# Designing a minibinder for a Myxococcus ABM domain

The target is an ABM domain-containing protein from Myxococcus, and the sequence used may be just one domain of it. Its site consists largely of loops, with a strand and some helical surface alongside.

Target sequence: MAVMVMVKLRSQSEYDAVARELVRRGVTSTALLSHVSAATDEGFLVVDIWPSRQAWEQFVSSKLEPCMKAVPGIARPEVRIFEAYNVGWPGRMAEAEEQPQAH

Starting binder, 89 residues: GFEELAGEIPRVVRDPEDRELVADFYEMADILIAYLRDSGRPPASERELLKAIIRAQYLRLRRRLRDPRARRFLERIYRAAMAEIDALA

Predicted structure:
Amino acid sequence: MAVMVMVKLRSQSEYDAVARELVRRGVTSTALLSHVSAATDEGFLVVDIWPSRQAWEQFVSSKLEPCMKAVPGIARPEVRIFEAYNVGWPGRMAEAEEQPQAH
Amino acid sequence: GFEELAGEIPRVVRDPEDRELVADFYEMADILIAYLRDSGRPPASERELLKAIIRAQYLRLRRRLRDPRARRFLERIYRAAMAEIDALA
Repeated sequence: MAVMVMVKLRSQSEYDAVARELVRRGVTSTALLSHVSAATDEGFLVVDIWPSRQAWEQFVSSKLEPCMKAVPGIARPEVRIFEAYNVGWPGRMAEAEEQPQAH
Repeated sequence: GFEELAGEIPRVVRDPEDRELVADFYEMADILIAYLRDSGRPPASERELLKAIIRAQYLRLRRRLRDPRARRFLERIYRAAMAEIDALA
């Protein structure tokens, strides 16, 4: 079951620091399906789609948590995980819309 | 096939840093294949998306690996992963 993972960070600076650490450690291969991040009124929000909760947890324990521990002063982010009800892709949605109803 | 390649990584890829990168690539592909297999008969659009994800990461890692032997082995992993996904059609 794919999951939607929401991660709230305090700032874009925290996001960028973690991202630089992932690059420095050479993290290049993940099972991540989709990644979106944006500034919000309350900080910085990351929304990921992972193929399973286990895939996310493996990434956290083996890659993300060590990277975050290497960033001085980083706060523990708020993480919320939801089972994905529907996961849509632009090509998949466009294909469905290109089949008009016959009249 | 794809499953047997995991055991070859420590033997074929001697540099420890390269070995970790290749092992991460294998694990990523294995997770994505399992995700598709658990779907039963995944639609072509989903199979093509996950193949594109694996391909992008393969191309990026291939450029980073300098050892021709490690690059050839990575290609074997990549081709086996593509074949596994195609077999789910």

Every structure here is computed, and every verdict on binding comes from a prediction about the interface, not from a measurement.

At the start, binder helix 2 lies against target Ala31, Leu33 and Pro51 and forms salt bridges with target Lys63. Helix 3 reaches from target Thr28 to Trp89. Each variant is compared with the incumbent, the best design so far. Residues belong to the binder unless marked as the target's.

## Helix 2 and its surroundings

Q: What happens with alanine in place of Glu20 and methionine in place of Phe25?

A: The variant is predicted to bind worse. Glu20 forms a salt bridge with target Lys63, while Phe25 only grazes target Ser29. The variant has no reliable pose, but alanine cannot pair with a charge, so losing that bridge is a plausible cause.

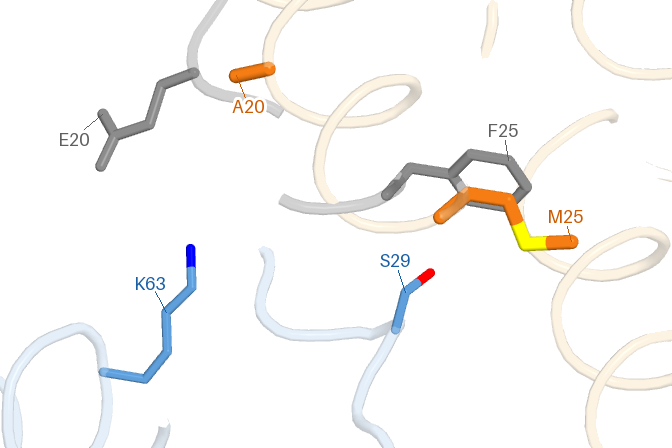
Alanine in place of Glu20 and methionine in place of Phe25 near target Ser29 and Lys63, with old side chains gray, new ones orange and target residues blue. Dashes in these pictures mark polar contacts in a single prediction; only those that persist from model to model count as bonds in the text.

Q: What about leucine in place of Glu27 and glutamine in place of Ser45?

A: Predicted binding is about the same. Position 27 brushes target Gln58 either way. Gln45 rests against target Glu95, which serine hardly reaches, but Tyr35 loses contact with target Ala2. The incumbent stays.

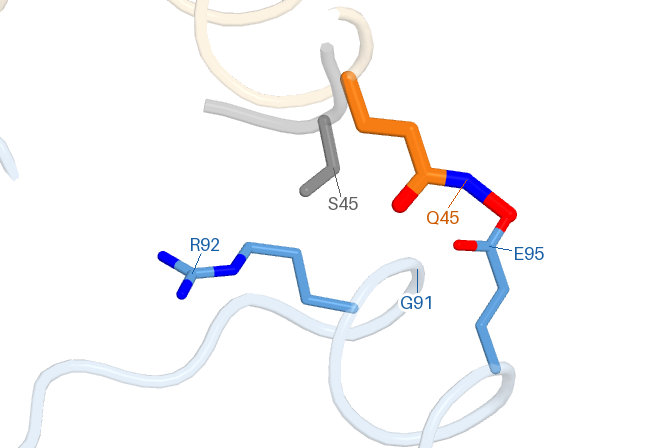
Glutamine in place of Ser45, with target Gly91, Arg92 and Glu95.

Q: How does glycine in place of Arg11 fare alongside phenylalanine in place of Tyr35?

A: The predicted effect is neutral, and neither is kept. Position 11 has no lasting target contact, and Glu46 newly meets target Trp89. Phe35 covers target Ala2, Leu33 and Pro51 as tyrosine does, suggesting that the ring matters more than its hydroxyl.

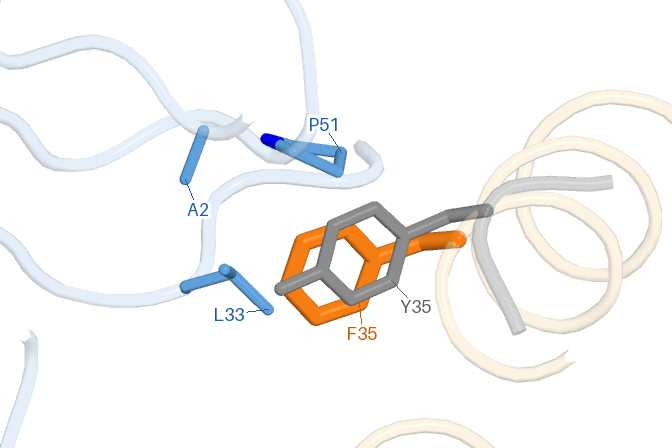
Phenylalanine in place of Tyr35, with target Ala2, Leu33 and Pro51.

Q: What follows from aspartate in place of Leu21 and glutamate in place of Arg64?

A: This variant ranks lower. Both original residues only skim target Gly26 and Thr28, and no dependable pose emerges for the new pair. Such faint contacts do not explain the drop.

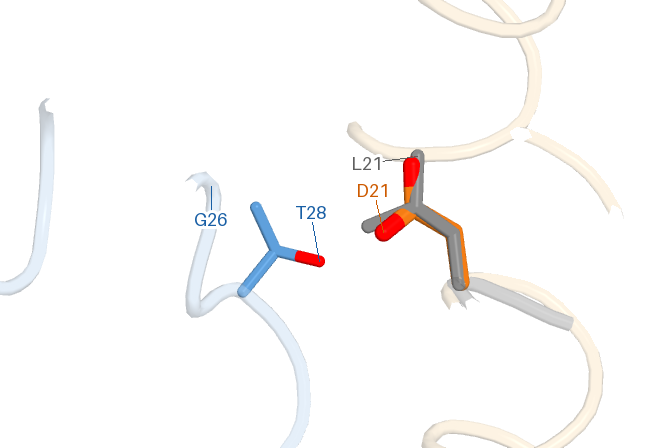
Aspartate in place of Leu21, overlaid on the earlier design's pose, with target Gly26 and Thr28.

## The face opposite target Ala31, Leu33 and Pro51

Q: What do histidine in place of Leu32 and phenylalanine in place of Leu61 do?

A: Predicted binding is weaker. Leu32 sits against target Ala31, whereas Leu61 scarcely reaches target Thr28. The new pose is uncertain, but polar histidine may be a poor match for alanine's methyl group.

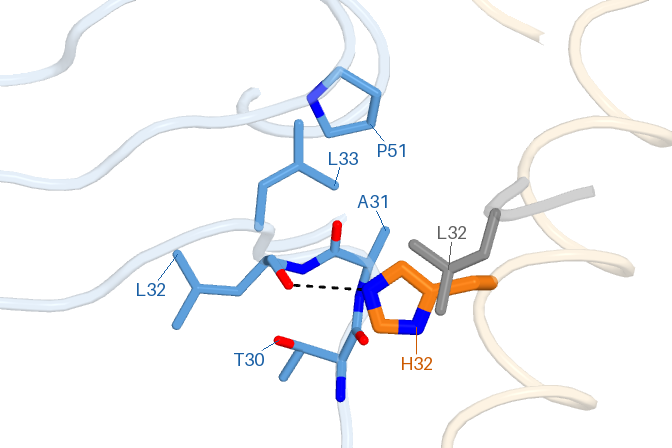
Histidine in place of Leu32, with target Thr30, Ala31, Leu32, Leu33 and Pro51.

Q: And phenylalanine in place of both Leu32 and Leu50?

A: The predicted effect is negative. The leucines contact target Ala31 and Leu33, respectively, and the variant cannot be placed with confidence. Either ring, or the two together, might crowd the interface.

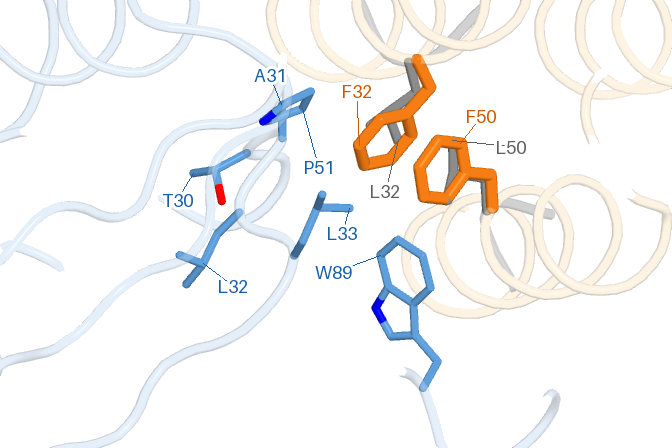
Phenylalanine in place of Leu32 and Leu50, with target Thr30, Ala31, Leu32, Leu33, Pro51 and Trp89.

Q: How does the binder respond to valine in place of Tyr35 and tryptophan in place of Pro43?

A: It is predicted to bind worse. Tyr35 spans target Ala2, Leu33 and Pro51, and Pro43, in a loop, grazes target Arg92. With no trustworthy pose, the cause is open: valine may be too short, or the loop may need proline's rigidity.

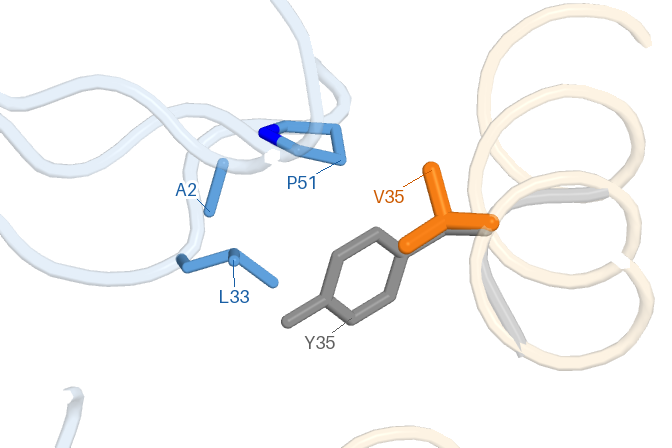
Valine in place of Tyr35, overlaid on the earlier design's pose, with target Ala2, Leu33 and Pro51.

## Helix 3 and the target loop around Ser29

Q: What comes of lysine in place of Glu46 and aspartate in place of Gln57?

A: The variant ranks higher and becomes the incumbent, carrying both replacements forward. Glu46 has no steady partner, but Lys46 lies against target Trp89, where a long, positively charged side chain can suit the aromatic ring. Asp57 keeps glutamine's packing on target Ser29 and trades a hydrogen bond to the target Thr30 backbone for one to Ser29. Either change could supply the gain.

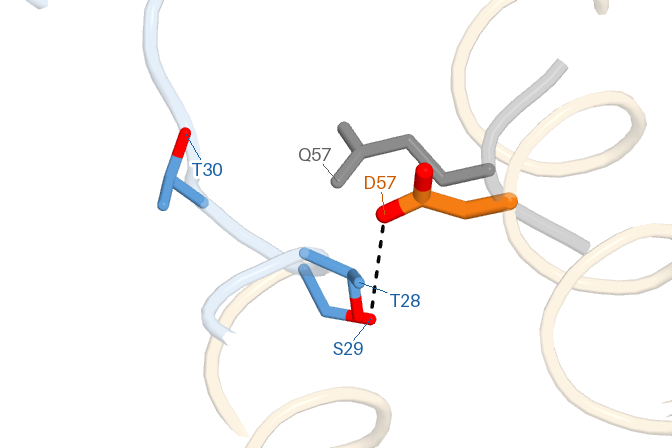
Aspartate in place of Gln57, with target Thr28, Ser29 and Thr30.

Q: What is the effect of tryptophan in place of Leu32 and glutamate in place of Asp57?

A: Predicted binding is far weaker, and the pose becomes unreliable. Tryptophan may be too bulky for leucine's spot against target Ala31. Glutamate keeps the charge, but its extra length may misplace the group that hydrogen-bonds to target Ser29.

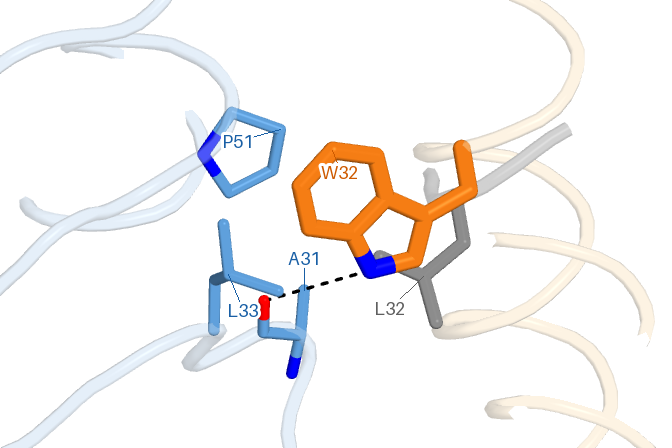
Tryptophan in place of Leu32, with target Ala31, Leu33 and Pro51.

Q: What about glutamate in place of Asp24 and histidine in place of Met28?

A: This pair ranks lower. Asp24 forms a salt bridge with target Lys63, and Met28 lies across target Ser29 and Thr30. No firm pose is found, though a longer acid could upset the bridge, and histidine may fit the loop less well than flexible methionine.

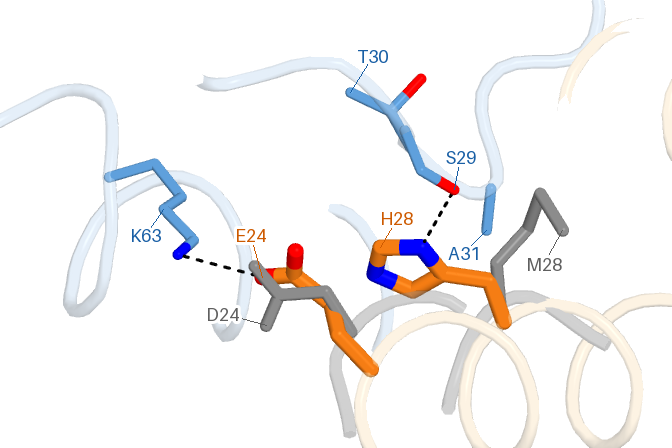
Histidine in place of Met28 and glutamate in place of Asp24, with target Ser29, Thr30, Ala31 and Lys63.

## Across helices 2, 3 and 4

Q: What happens with proline in place of Asp18 and glutamate in place of Pro68?

A: The ranking is essentially unchanged, so the incumbent stays. Neither position, in helices 2 and 4 respectively, has a steady target contact before or after.

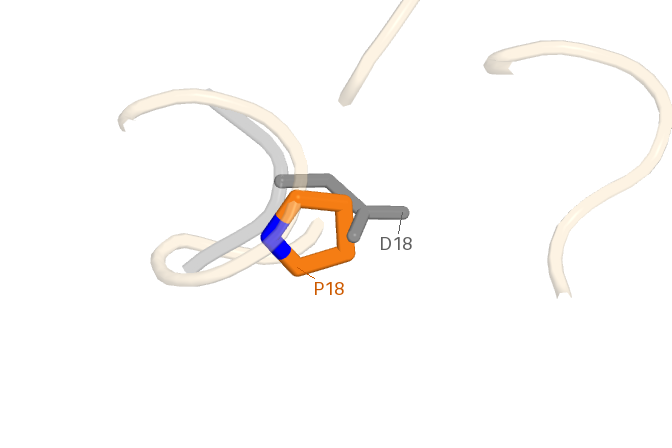
Proline in place of Asp18, with no target residue near enough to draw.

Q: How do lysine in place of Leu21 and tyrosine in place of Leu49 fare?

A: The variant is predicted to bind far better, and both replacements enter the incumbent. Position 21 still only brushes target Gly26. Leu49 contacts target Trp89, while Tyr49 also reaches target Pro90, and aromatic rings pack well against both. Nearby, Ala44 and Ser45 gain backbone hydrogen bonds to target Glu95, and Ser45 settles against target Gly91, although Tyr35 loses target Ala2. Tyrosine looks the likelier contributor, but it is not tested alone.

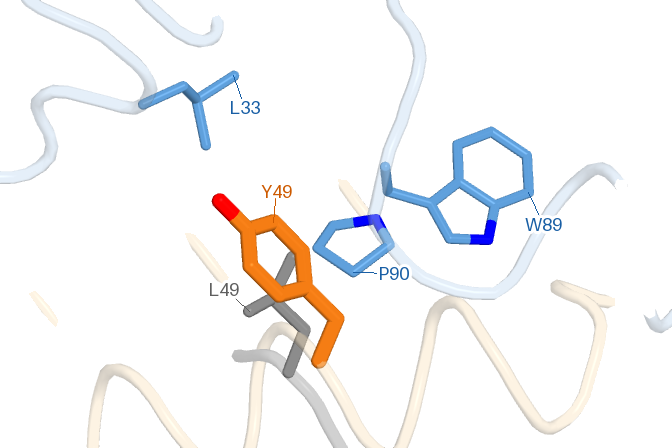
Tyrosine in place of Leu49, with target Leu33, Trp89 and Pro90.

Q: What results from leucine in place of Phe25 and aspartate in place of Leu32?

A: The predicted effect is strongly negative, with no convincing pose. Phe25 hardly meets target Ser29, but Leu32 presses on target Ala31. Burying a charge against that nonpolar surface is probably costly.

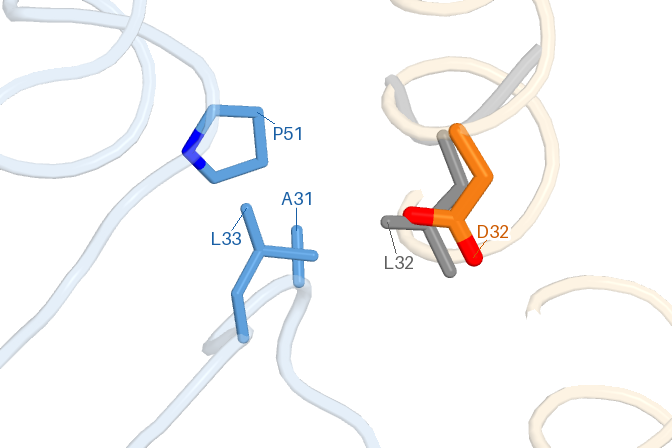
Aspartate in place of Leu32, overlaid on the earlier design's pose, with target Ala31, Leu33 and Pro51.

Q: What do arginine in place of Lys46 and serine in place of Tyr49 do?

A: The variant ranks far lower. Both positions still touch target Trp89, but Ser49 does not reach target Pro90. Tyr35 and Leu50 gain contact with target Trp89, while Pro43 loses it, and Ser45 loses its hydrogen bond to that tryptophan and its packing on target Gly91. This suggests that the ring at 49 supports the whole patch, though arginine may share responsibility.

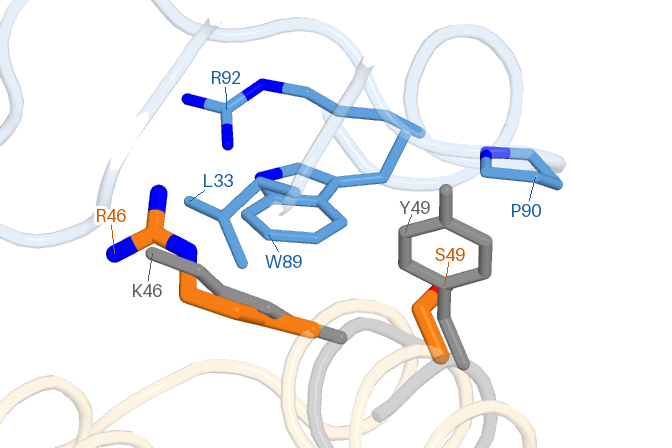
Serine in place of Tyr49 and arginine in place of Lys46, with target Leu33, Trp89, Pro90 and Arg92.

## The later turns of helix 2

Q: What follows from phenylalanine in place of Leu32 and glutamate in place of Asp38?

A: Predicted binding is stronger, and both are carried forward. Phe32 extends leucine's contact with target Ala31 to target Leu33 and Pro51, a nonpolar surface suited to a flat ring. Asp38 has no steady partner, but the longer Glu38 hydrogen-bonds to the backbone of target Met1. Both may help. The earlier drop with Phe32 may therefore reflect the accompanying Phe50 or the different incumbent.

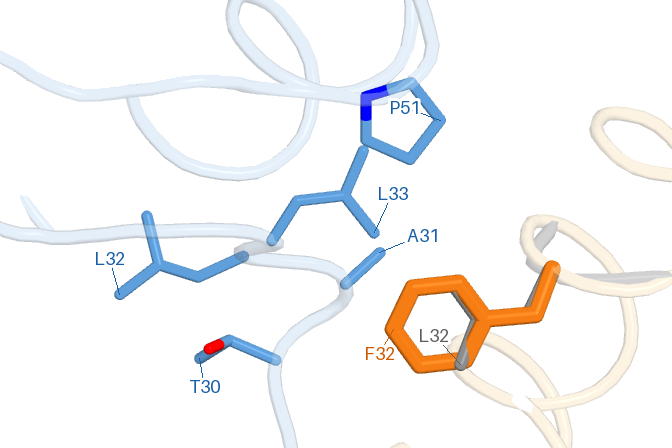
Phenylalanine in place of Leu32, with target Thr30, Ala31, Leu32, Leu33 and Pro51.

Q: What about arginine in place of Glu17 and phenylalanine in place of Ile31?

A: The variant is predicted to bind worse. Position 17 makes no lasting target contact either way. Ile31 fits against target Ala31, Pro51 and Ala55, whereas Phe31 leaves Pro51 and reaches target Gln54 and Gln58. Glu27 gains target Gln58 and Tyr35 regains target Ala2, but Met28 loses target Ser29. The ring may be shifting the helix out of a closer fit.

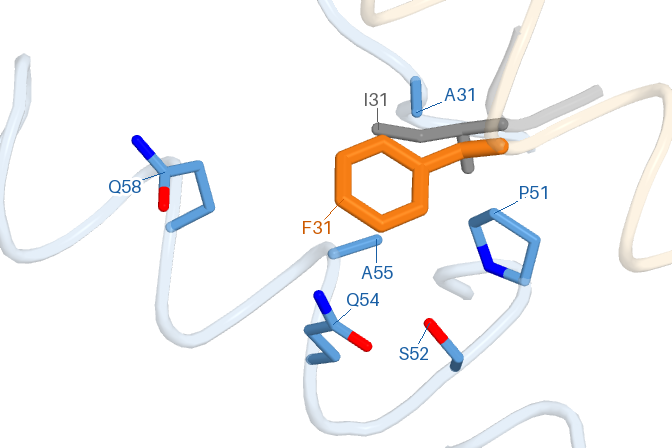
Phenylalanine in place of Ile31, with target Ala31, Pro51, Ser52, Gln54, Ala55 and Gln58.

## What this target wants

The best design is the variant that adds Phe32 and Glu38, retaining Lys21, Lys46, Tyr49 and Asp57. It ranks far higher than the start, and its interface is predicted with confidence.

Final sequence: GFEELAGEIPRVVRDPEDREKVADFYEMADIFIAYLRESGRPPASKREYLKAIIRADYLRLRRRLRDPRARRFLERIYRAAMAEIDALA

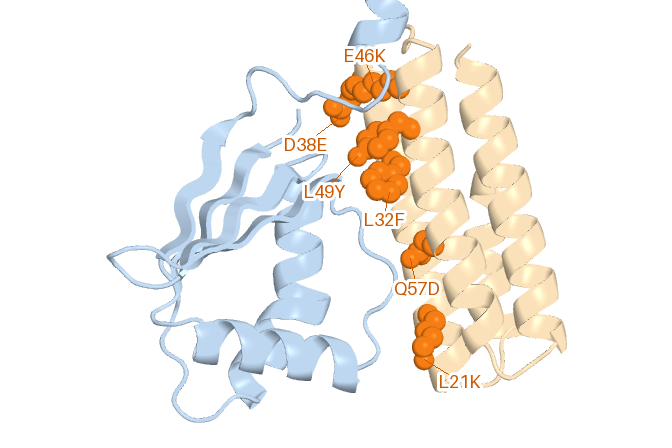
The final complex, with the target pale blue, the binder pale orange and side chains that differ from the start as orange spheres.

Because replacements come in pairs, single-position preferences are inferences. The predictions favor a nonpolar helix 2 face over target Ala31, Leu33 and Pro51: branched isoleucine at 31, phenylalanine at 32 and an aromatic ring at 35, with methionine at 28 against the neighboring loop. Around target Trp89 and Pro90, they favor tyrosine at 49 and lysine at 46, with Pro43 packing alongside and Ala44 and Ser45 hydrogen-bonding to target Glu95.

Acids supply the other polar anchors: Glu20 and Asp24 for target Lys63, Glu38 for the target Met1 backbone and short Asp57 for target Ser29.

The predictions argue against histidine, aspartate or tryptophan at 32, phenylalanine at 31 or 50, small side chains at 35 or 49, removing the acid at 20, and lengthening those at 24 or 57.